Client: Which surface of the target, a NIPSNAP domain-containing protein from Sphingobium, does this nanobody cover?

The target sequence: MSVYLQATLELDYETLPVFLNIVPDMKRIAESAGWEMIAGLVTKIGRANTVIHLWKLPDMNAFDTGIQAMAAAPEAGRIYQELCKSGAKETLIFADAAPYSPSR

The starting nanobody: QVQLQESGGGLVQSGGSLRLSCAASRNDVLIPKWGWYRQAPGNQRELVASITLGGTTNYVDSVKGRFTISRDIAENTVYLQMNSLNPEDTAVYYCKGEIYRFFLILPYWGKGTQVTVSS

Predicted starting complex, target first:
């Protein structure tokens, strides 16, 4: 049963461009683990410098597989260090599709 | 900062049962994988059981059929039901929480709880 993962990343003015530059590589790695990005959003109005990624996972175990793949990638460690130094915050929500969702 | 707190250890006679619990100090952190480990004097710490966020469990052969790992996602708590205990199960039992942070998994350990099985 597919599950949806929303990742909300609160960054700042200086760290947002760095994060956005690496997202294509991270997306490719996540996709190799079976994740499908449904939406990638950057706030226009509201809380500044905030990224929202909505992923579809084939099951909950795909989360562990994807995180392991990302942790093994050469670029992920550098980005982790930069985000930790910035004080950036990441919030994850796992959800099922609502009955009215256009994607099931 | 997240802290892990174990409970449920103690002294029990051979053939008896104990239930260990380990709770995270916060419910707002993601712990994709929990593990129970044990260490007897003079031995290395060994994995006893693990459980993933998806519910996949793994057990060391010596406890299969006797021990059951489970988790409560809402309370950020892991359990180990230990049945049919024998003296070879005597050890300090540690919970391990693999906490997700920024694409990495960071291990956190409890302080350990003594389980002593008398013959």
């Amino acid at each position: 049963m597919s599950v949806y993962l929303q990742a909300t990343l609160e960054l700042d003015y200086e760290t947002l461009p760095v994060f956005l530059n690496i997202v294509p590589d991270m997306k490719r790695i996540a996709e190799s683990a079976g994740w499908e990005m449904i939406a990638g959003l950057v706030t226009k109005i509201g809380r500044a410098n905030t990224v929202i990624h909505l992923w579809k996972l084939p099951d909950m175990n795909a989360f562990d597989t994807g995180i392991q793949a990302m942790a093994a990638a050469p670029e992920a460690g550098r980005i982790y260090q930069e985000l930790c130094k910035s004080g950036a915050k990441e919030t994850l929500i796992f959800a099922d599709a609502a009955p009215y969702s256009p994607s099931r | 900062q997240v802290q892990l707190q174990e409970s449920g250890g103690g002294l029990v006679q051979s053939g008896g049962s104990l239930r260990l619990s380990c709770a995270a100090s916060r419910n707002d952190v993601l712990i994709p994988k929990w593990g129970w480990y044990r260490q007897a004097p003079g031995n290395q710490r060994e994995l006893v059981a693990s459980i993933t966020l998806g519910g996949t469990t793994n057990y060391v052969d010596s406890v299969k059929g006797r021990f059951t790992i489970s988790r409560d996602i809402a309370e950020n708590t892991v359990y180990l039901q230990m049945n049919s205990l024998n003296p070879e199960d005597t050890a300090v039992y540690y919970c391990k929480g693999e906490i997700y942070r920024f694409f990495l998994i960071l291990p956190y350990w409890g302080k350990g709880t003594q389980v002593t099985v008398s013959s």

Consultant: A mostly hydrophobic patch where helices meet strands. The target's helices contribute Met60, Phe63, Ile67, Met70 and Tyr80, and its strands Glu90, Leu92 and Phe94. Numbering is sequential along each chain, rather than by an antibody scheme. Nothing here is measured: structures and outcomes alike come from a predictive model.

Client: Does the nanobody's Tyr100Asn + Phe102Ile raise, lower or preserve predicted binding?

Consultant: It lowers it. In CDR3, Tyr100 lies against target Phe63, Ile67 and Leu92, Phe102 sits among target Tyr80, Leu83 and Cys84, and both hydrogen-bond to target Glu90. The variant has no reliable pose. Losing aromatic surface may be why, though the swaps cannot be separated here.

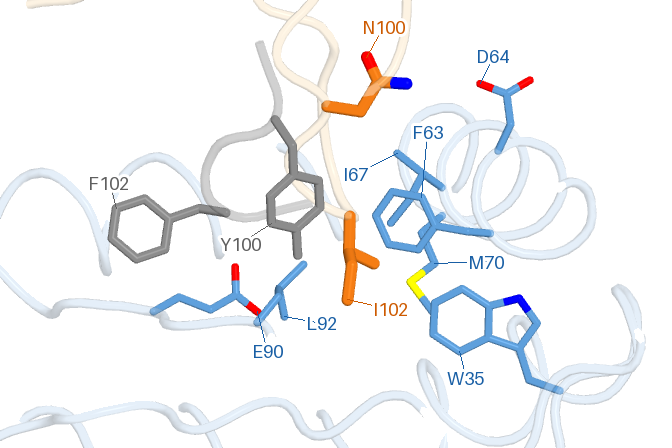
Tyr100Asn + Phe102Ile is overlaid on the earlier pose near target Phe63, Ile67 and Glu90, with old side chains gray, new ones orange and target residues blue. In every panel, a dashed line is a polar contact in that particular model; a bond that most other predictions lack is treated as absent in the text.

Client: If Leu53Glu were built, would it beat the running best?

Consultant: Probably not; it is predicted to fall short. Leu53 in CDR2 rests on target Met60 and Phe94, whereas the glutamate variant cannot be placed with confidence. A charge likely suits those greasy neighbors poorly.

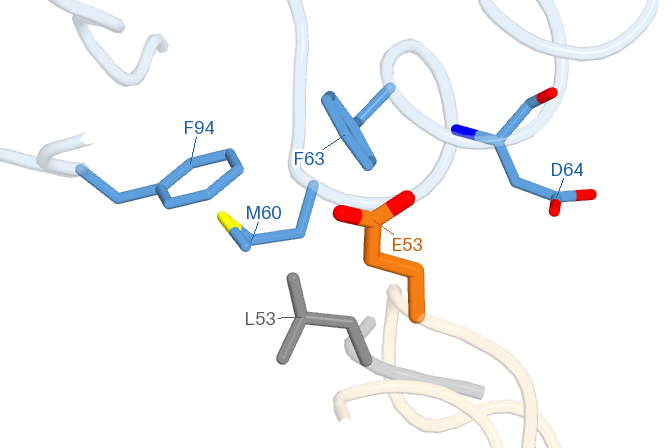
Leu53Glu is overlaid on the earlier pose beside target Met60, Phe63 and Phe94.

Client: Is Pro32Ser predicted to be the better binder?

Consultant: Yes, and it becomes the running best. Pro32 in CDR1 presses on target Phe63, which serine only grazes. The nanobody shifts: its Leu30 leaves target Phe63 and Phe94, while its Tyr100 gains a hydrogen bond to target Asp64. A freer backbone may allow that adjustment.

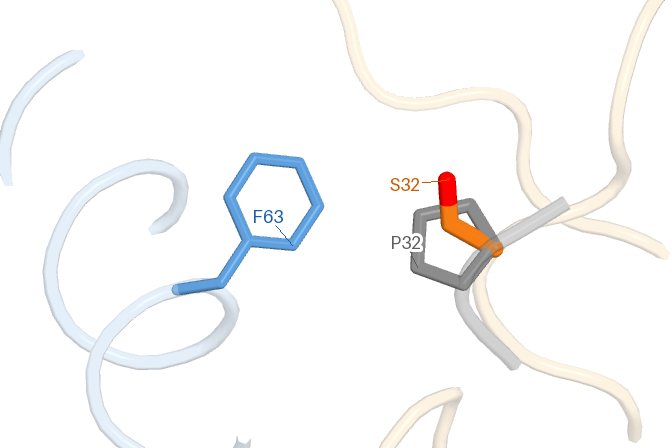
Pro32Ser is shown beside target Phe63.

Client: Does Arg101Pro + Leu104Val still hold the target as well?

Consultant: About as well, by prediction, so neither swap is kept. In CDR3, Arg101 merely brushes target Ile67 and Glu90, while proline meets target Tyr80. Valine keeps Leu104's contact with that tyrosine. Both positions seem tolerant, at least together.

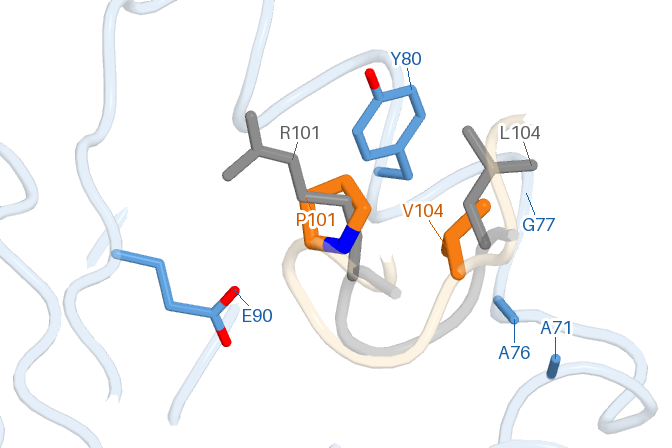
Arg101Pro + Leu104Val is shown near target Ala71, Tyr80 and Glu90.

Client: Does Leu53Lys weaken binding?

Consultant: Yes, the predicted loss is large. Leu53 now nestles against target Met60, Phe63 and Phe94, and lysine leaves no trustworthy pose. Both charges fare badly, suggesting a need for a nonpolar side chain.

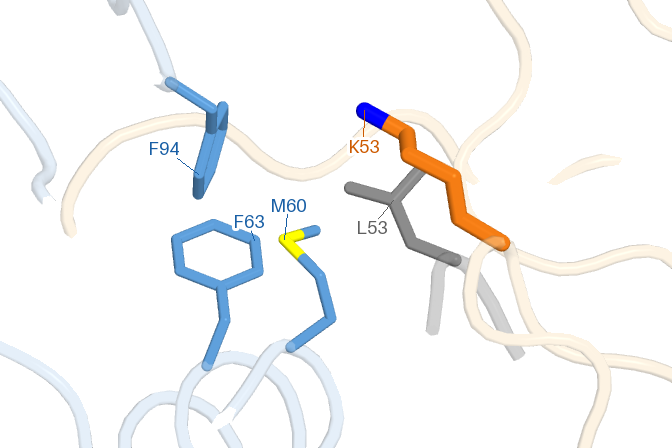
Leu53Lys is shown with target Met60, Phe63 and Phe94.

Client: Which way does Thr56Arg + Leu106Gln move binding?

Consultant: Upward, in the model, and both swaps carry forward. In CDR2, Thr56 hydrogen-bonds to target Asn61; arginine lies against it instead, and the nanobody's Thr52 picks up a bond to it. CDR3 position 106 makes no lasting contact either way. Neither swap can claim the gain alone.

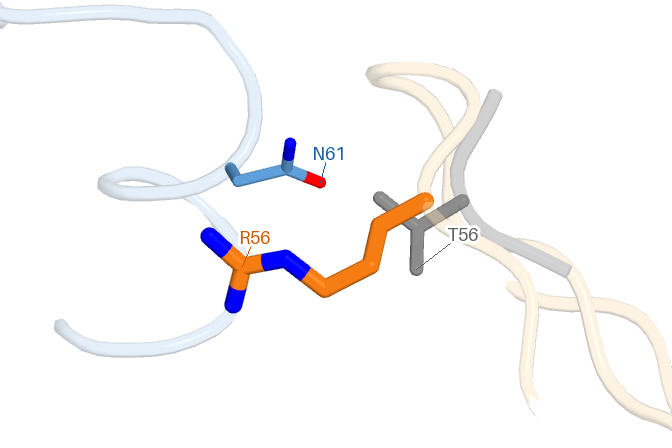
Thr56Arg is shown beside target Asn61.

Client: Would Phe103Leu outdo the running best?

Consultant: No, it is expected to fall far short. Phe103 in CDR3 spans target Met26, Met70, Ala73, Ala76, Gly77 and Tyr80. Leucine retains only Met70 and Tyr80, and the nanobody's neighboring Phe102 loses contacts too. The smaller side chain probably underfills this hollow.

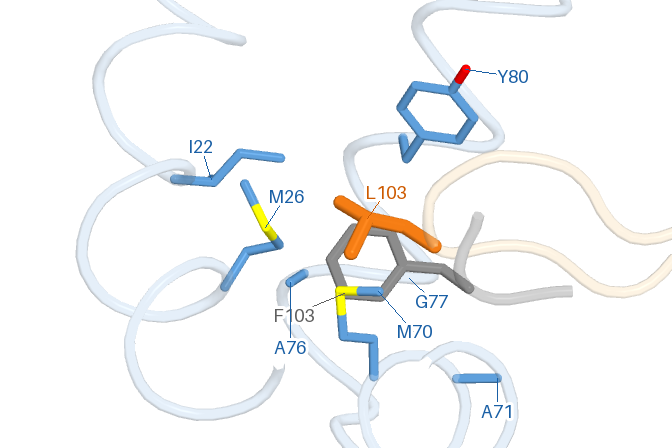
Phe103Leu is shown among target Met26, Met70, Ala76 and Tyr80.

Client: Is Gly54Lys + Tyr100Arg predicted to bind better?

Consultant: No, far worse, with no dependable pose. Gly54 in CDR2 skims target Met60 and Asn61, while Tyr100 covers target Phe63 and Ile67 and bonds to target Asp64. Arginine could in principle pair with that aspartate, but crowding at 54 or the lost ring may outweigh this.

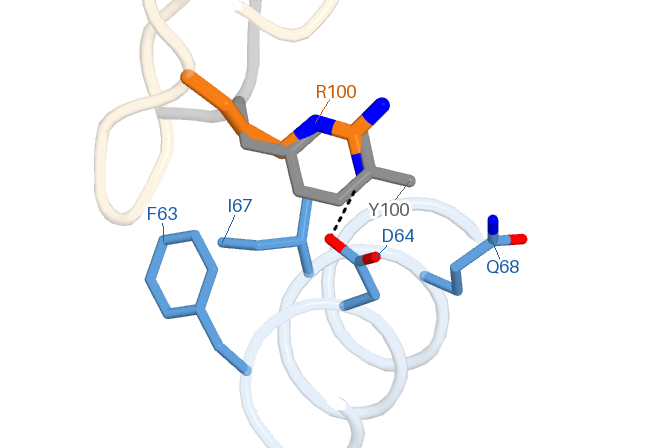
Tyr100Arg is shown with target Phe63, Asp64 and Ile67.

Client: Does Arg56His + Tyr100Lys keep its grip?

Consultant: No, its predicted hold is much weaker. Arg56's contact with target Asn61 and Tyr100's with target Phe63, Asp64 and Ile67 give way to an uncertain pose. Again a positive charge at 100 appears to be a poor substitute, though the second swap clouds the cause.

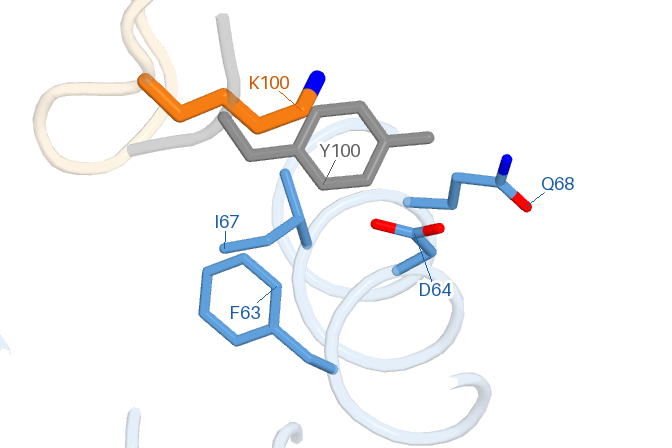
Tyr100Lys is shown with target Phe63, Asp64 and Ile67.

Client: Does Leu53Phe weaken binding?

Consultant: Yes, sharply, the model says. Leucine fits against target Met60 and Phe94, but phenylalanine yields no convincing pose. Being nonpolar is apparently insufficient; leucine's size and shape seem to matter too.

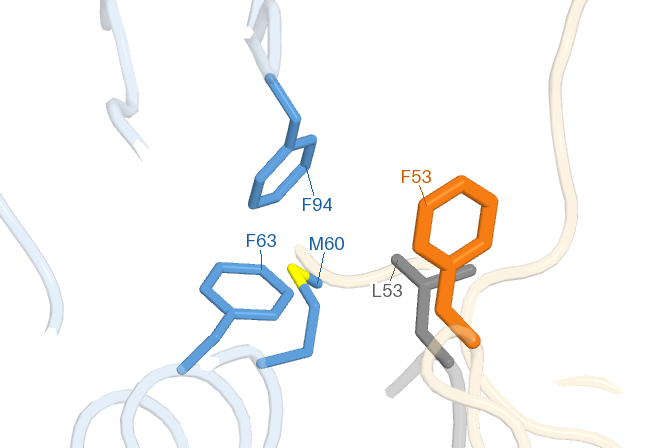
Leu53Phe is shown with target Met60, Phe63 and Phe94.

Client: Does Tyr100Ile raise, lower or preserve binding?

Consultant: It lowers predicted binding greatly. Isoleucine keeps target Ile67 but loses target Phe63 and the hydrogen bond to target Asp64, and the nanobody shifts. This lone swap suggests that tyrosine's broad ring, its hydroxyl or both are important.

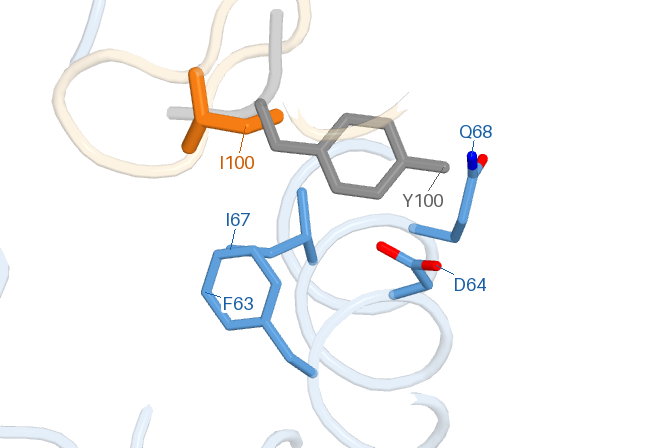
Tyr100Ile is shown with target Phe63, Asp64 and Ile67.

Client: If Ile105Thr were made, would it beat the running best?

Consultant: Most likely, by prediction, so it becomes the running best. Ile105 in CDR3 touches target Ile67, Gln68 and Ala71; threonine keeps only Ile67. The pose shifts, returning the nanobody's Leu30 to target Phe63 and Phe94 and moving its Tyr100 hydrogen bond from target Asp64 to Glu90. The smaller side chain may permit better seating overall.

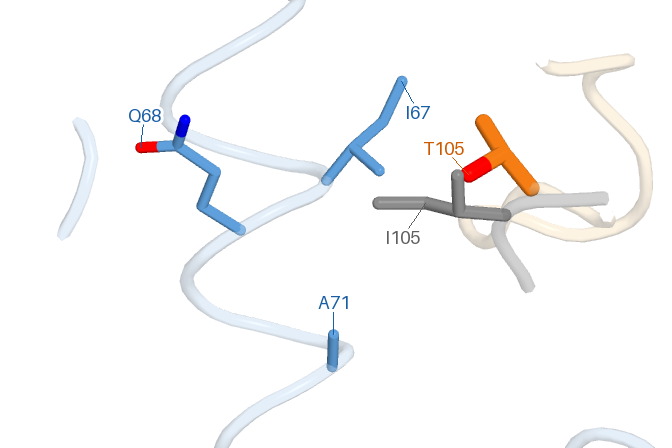
Ile105Thr is shown with target Ile67, Gln68 and Ala71.

Client: Is Gly54Glu predicted to be the stronger binder?

Consultant: No, much weaker. Glycine makes only glancing contact with target Met60 and Asn61, yet glutamate leaves the pose unresolved. There may be little room for a side chain, or the loop may need glycine's flexibility.

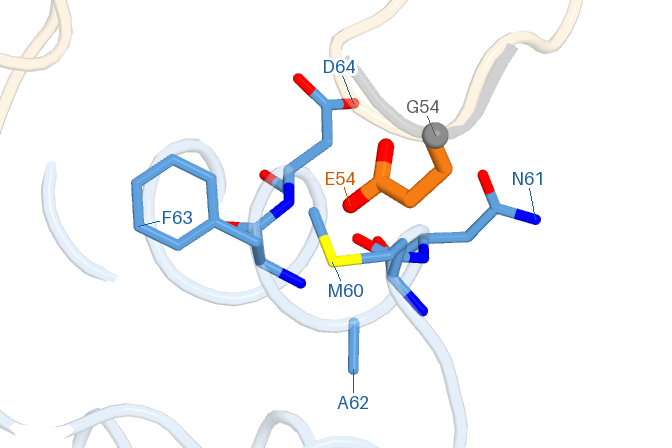
Gly54Glu is overlaid on the earlier pose near target Met60, Asn61 and Asp64.

Client: Does Leu30Trp + Phe103Leu hold on as well as before?

Consultant: No, it is modelled to hold less well. Tryptophan in CDR1 keeps target Phe94 but trades Phe63 for Leu92. At 103, leucine keeps target Ala30, Trp35, Gly66 and Met70, exchanging Ile29 for Met26. The nanobody's Tyr100 also loses its bond to target Glu90. Phe103Leu's earlier showing makes it a suspect, but tryptophan's share is unknown.

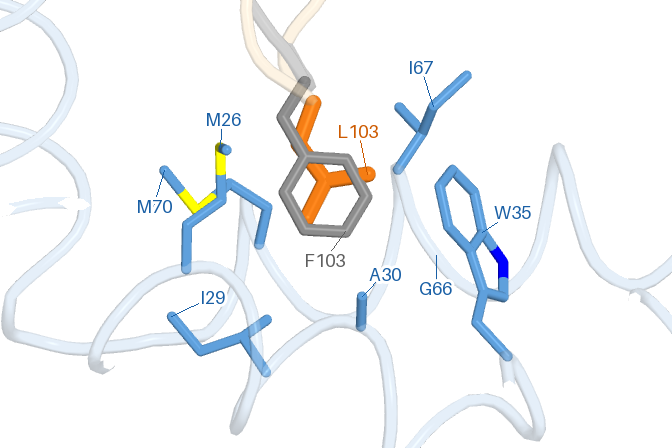
Phe103Leu is shown among target Met26, Ile29, Trp35 and Met70.

Client: Does Phe102Gln weaken binding?

Consultant: Yes, severely, in the prediction. Phenylalanine sits among target Tyr80, Leu83, Cys84 and Ala88. Glutamine keeps the backbone hydrogen bond to target Glu90 but, in a shifted pose, bonds to target His53 and Trp55. The nanobody's Leu30 and Leu53 lose target Phe63. The new polar bonds apparently cannot repay the lost hydrophobic contact.

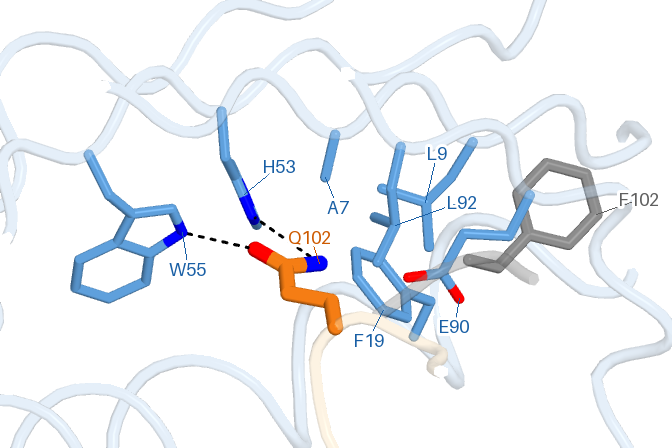
Phe102Gln is shown near target His53, Trp55 and Glu90, with the old binder laid onto the new pose.

Client: What does Phe102Ile alone do to binding?

Consultant: It is predicted to lower it steeply. Phenylalanine's seat by target Tyr80 and Cys84 gives way to no credible pose. Since isoleucine is also hydrophobic, this pocket probably wants a large, flat ring.

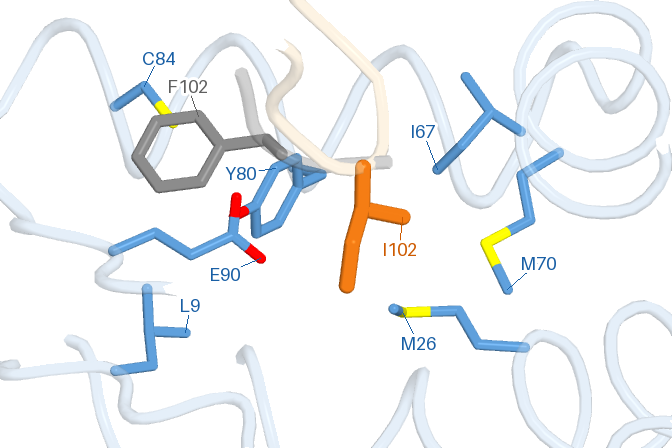
Phe102Ile is shown with target Tyr80, Cys84 and Glu90.

Client: Would Ser32Pro + Thr105Ile beat the running best?

Consultant: Probably not; it is computed to fall short. Restored proline leans on target Phe63 where serine only brushes it, and position 105 touches target Ile67 either way. The nanobody's Phe103 gains target Ala76 but loses Ile29, Ala30 and Trp35, which may explain the decline. The result agrees with the earlier separate gains from serine and threonine.

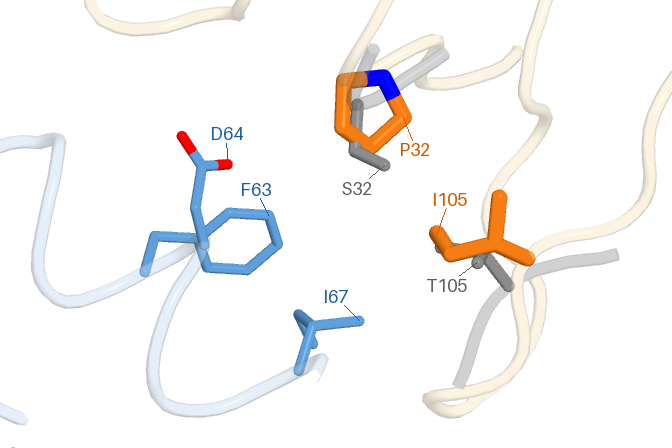
Ser32Pro + Thr105Ile is shown near target Phe63, Asp64 and Ile67.

Client: Which design is best overall?

Consultant: The one carrying Pro32Ser + Thr56Arg + Ile105Thr + Leu106Gln. It is predicted to bind far better than the start, with moderate confidence in its interface.

Its sequence: QVQLQESGGGLVQSGGSLRLSCAASRNDVLISKWGWYRQAPGNQRELVASITLGGRTNYVDSVKGRFTISRDIAENTVYLQMNSLNPEDTAVYYCKGEIYRFFLTQPYWGKGTQVTVSS

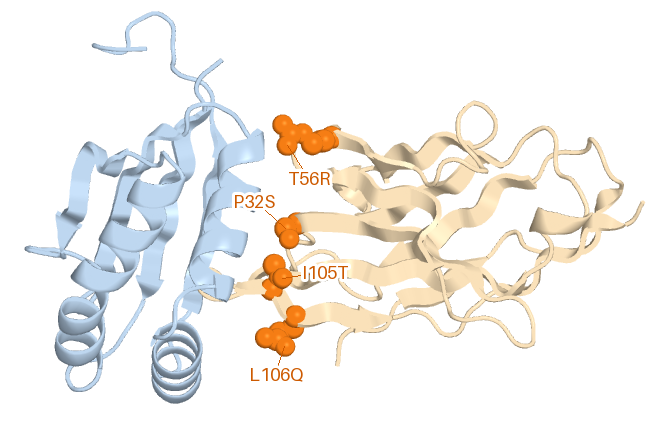
The final complex shows the target in pale blue and the nanobody in pale orange, with side chains that differ from the start as orange spheres.

Client: So what does this target want from a binder?

Consultant: The predictions favor an aromatic CDR3. Tyr100 covers target Phe63, Ile67 and Leu92 and hydrogen-bonds to target Glu90. Phe102 fills the pocket by target Tyr80, Leu83 and Cys84, its backbone also bonding to Glu90. Phe103 reaches target Ile29, Trp35 and Met70. Alongside them, the nanobody's Leu53 and Leu30 cover target Phe63 and Phe94.

At the edges, the model prefers glycine at 54 and small polar residues at 32 and 105, while Arg56 and Gln106 are supported only as a pair. It argues against charges or a bulky ring at 53, glutamate at 54, and trading any of those CDR3 rings for an aliphatic or polar side chain.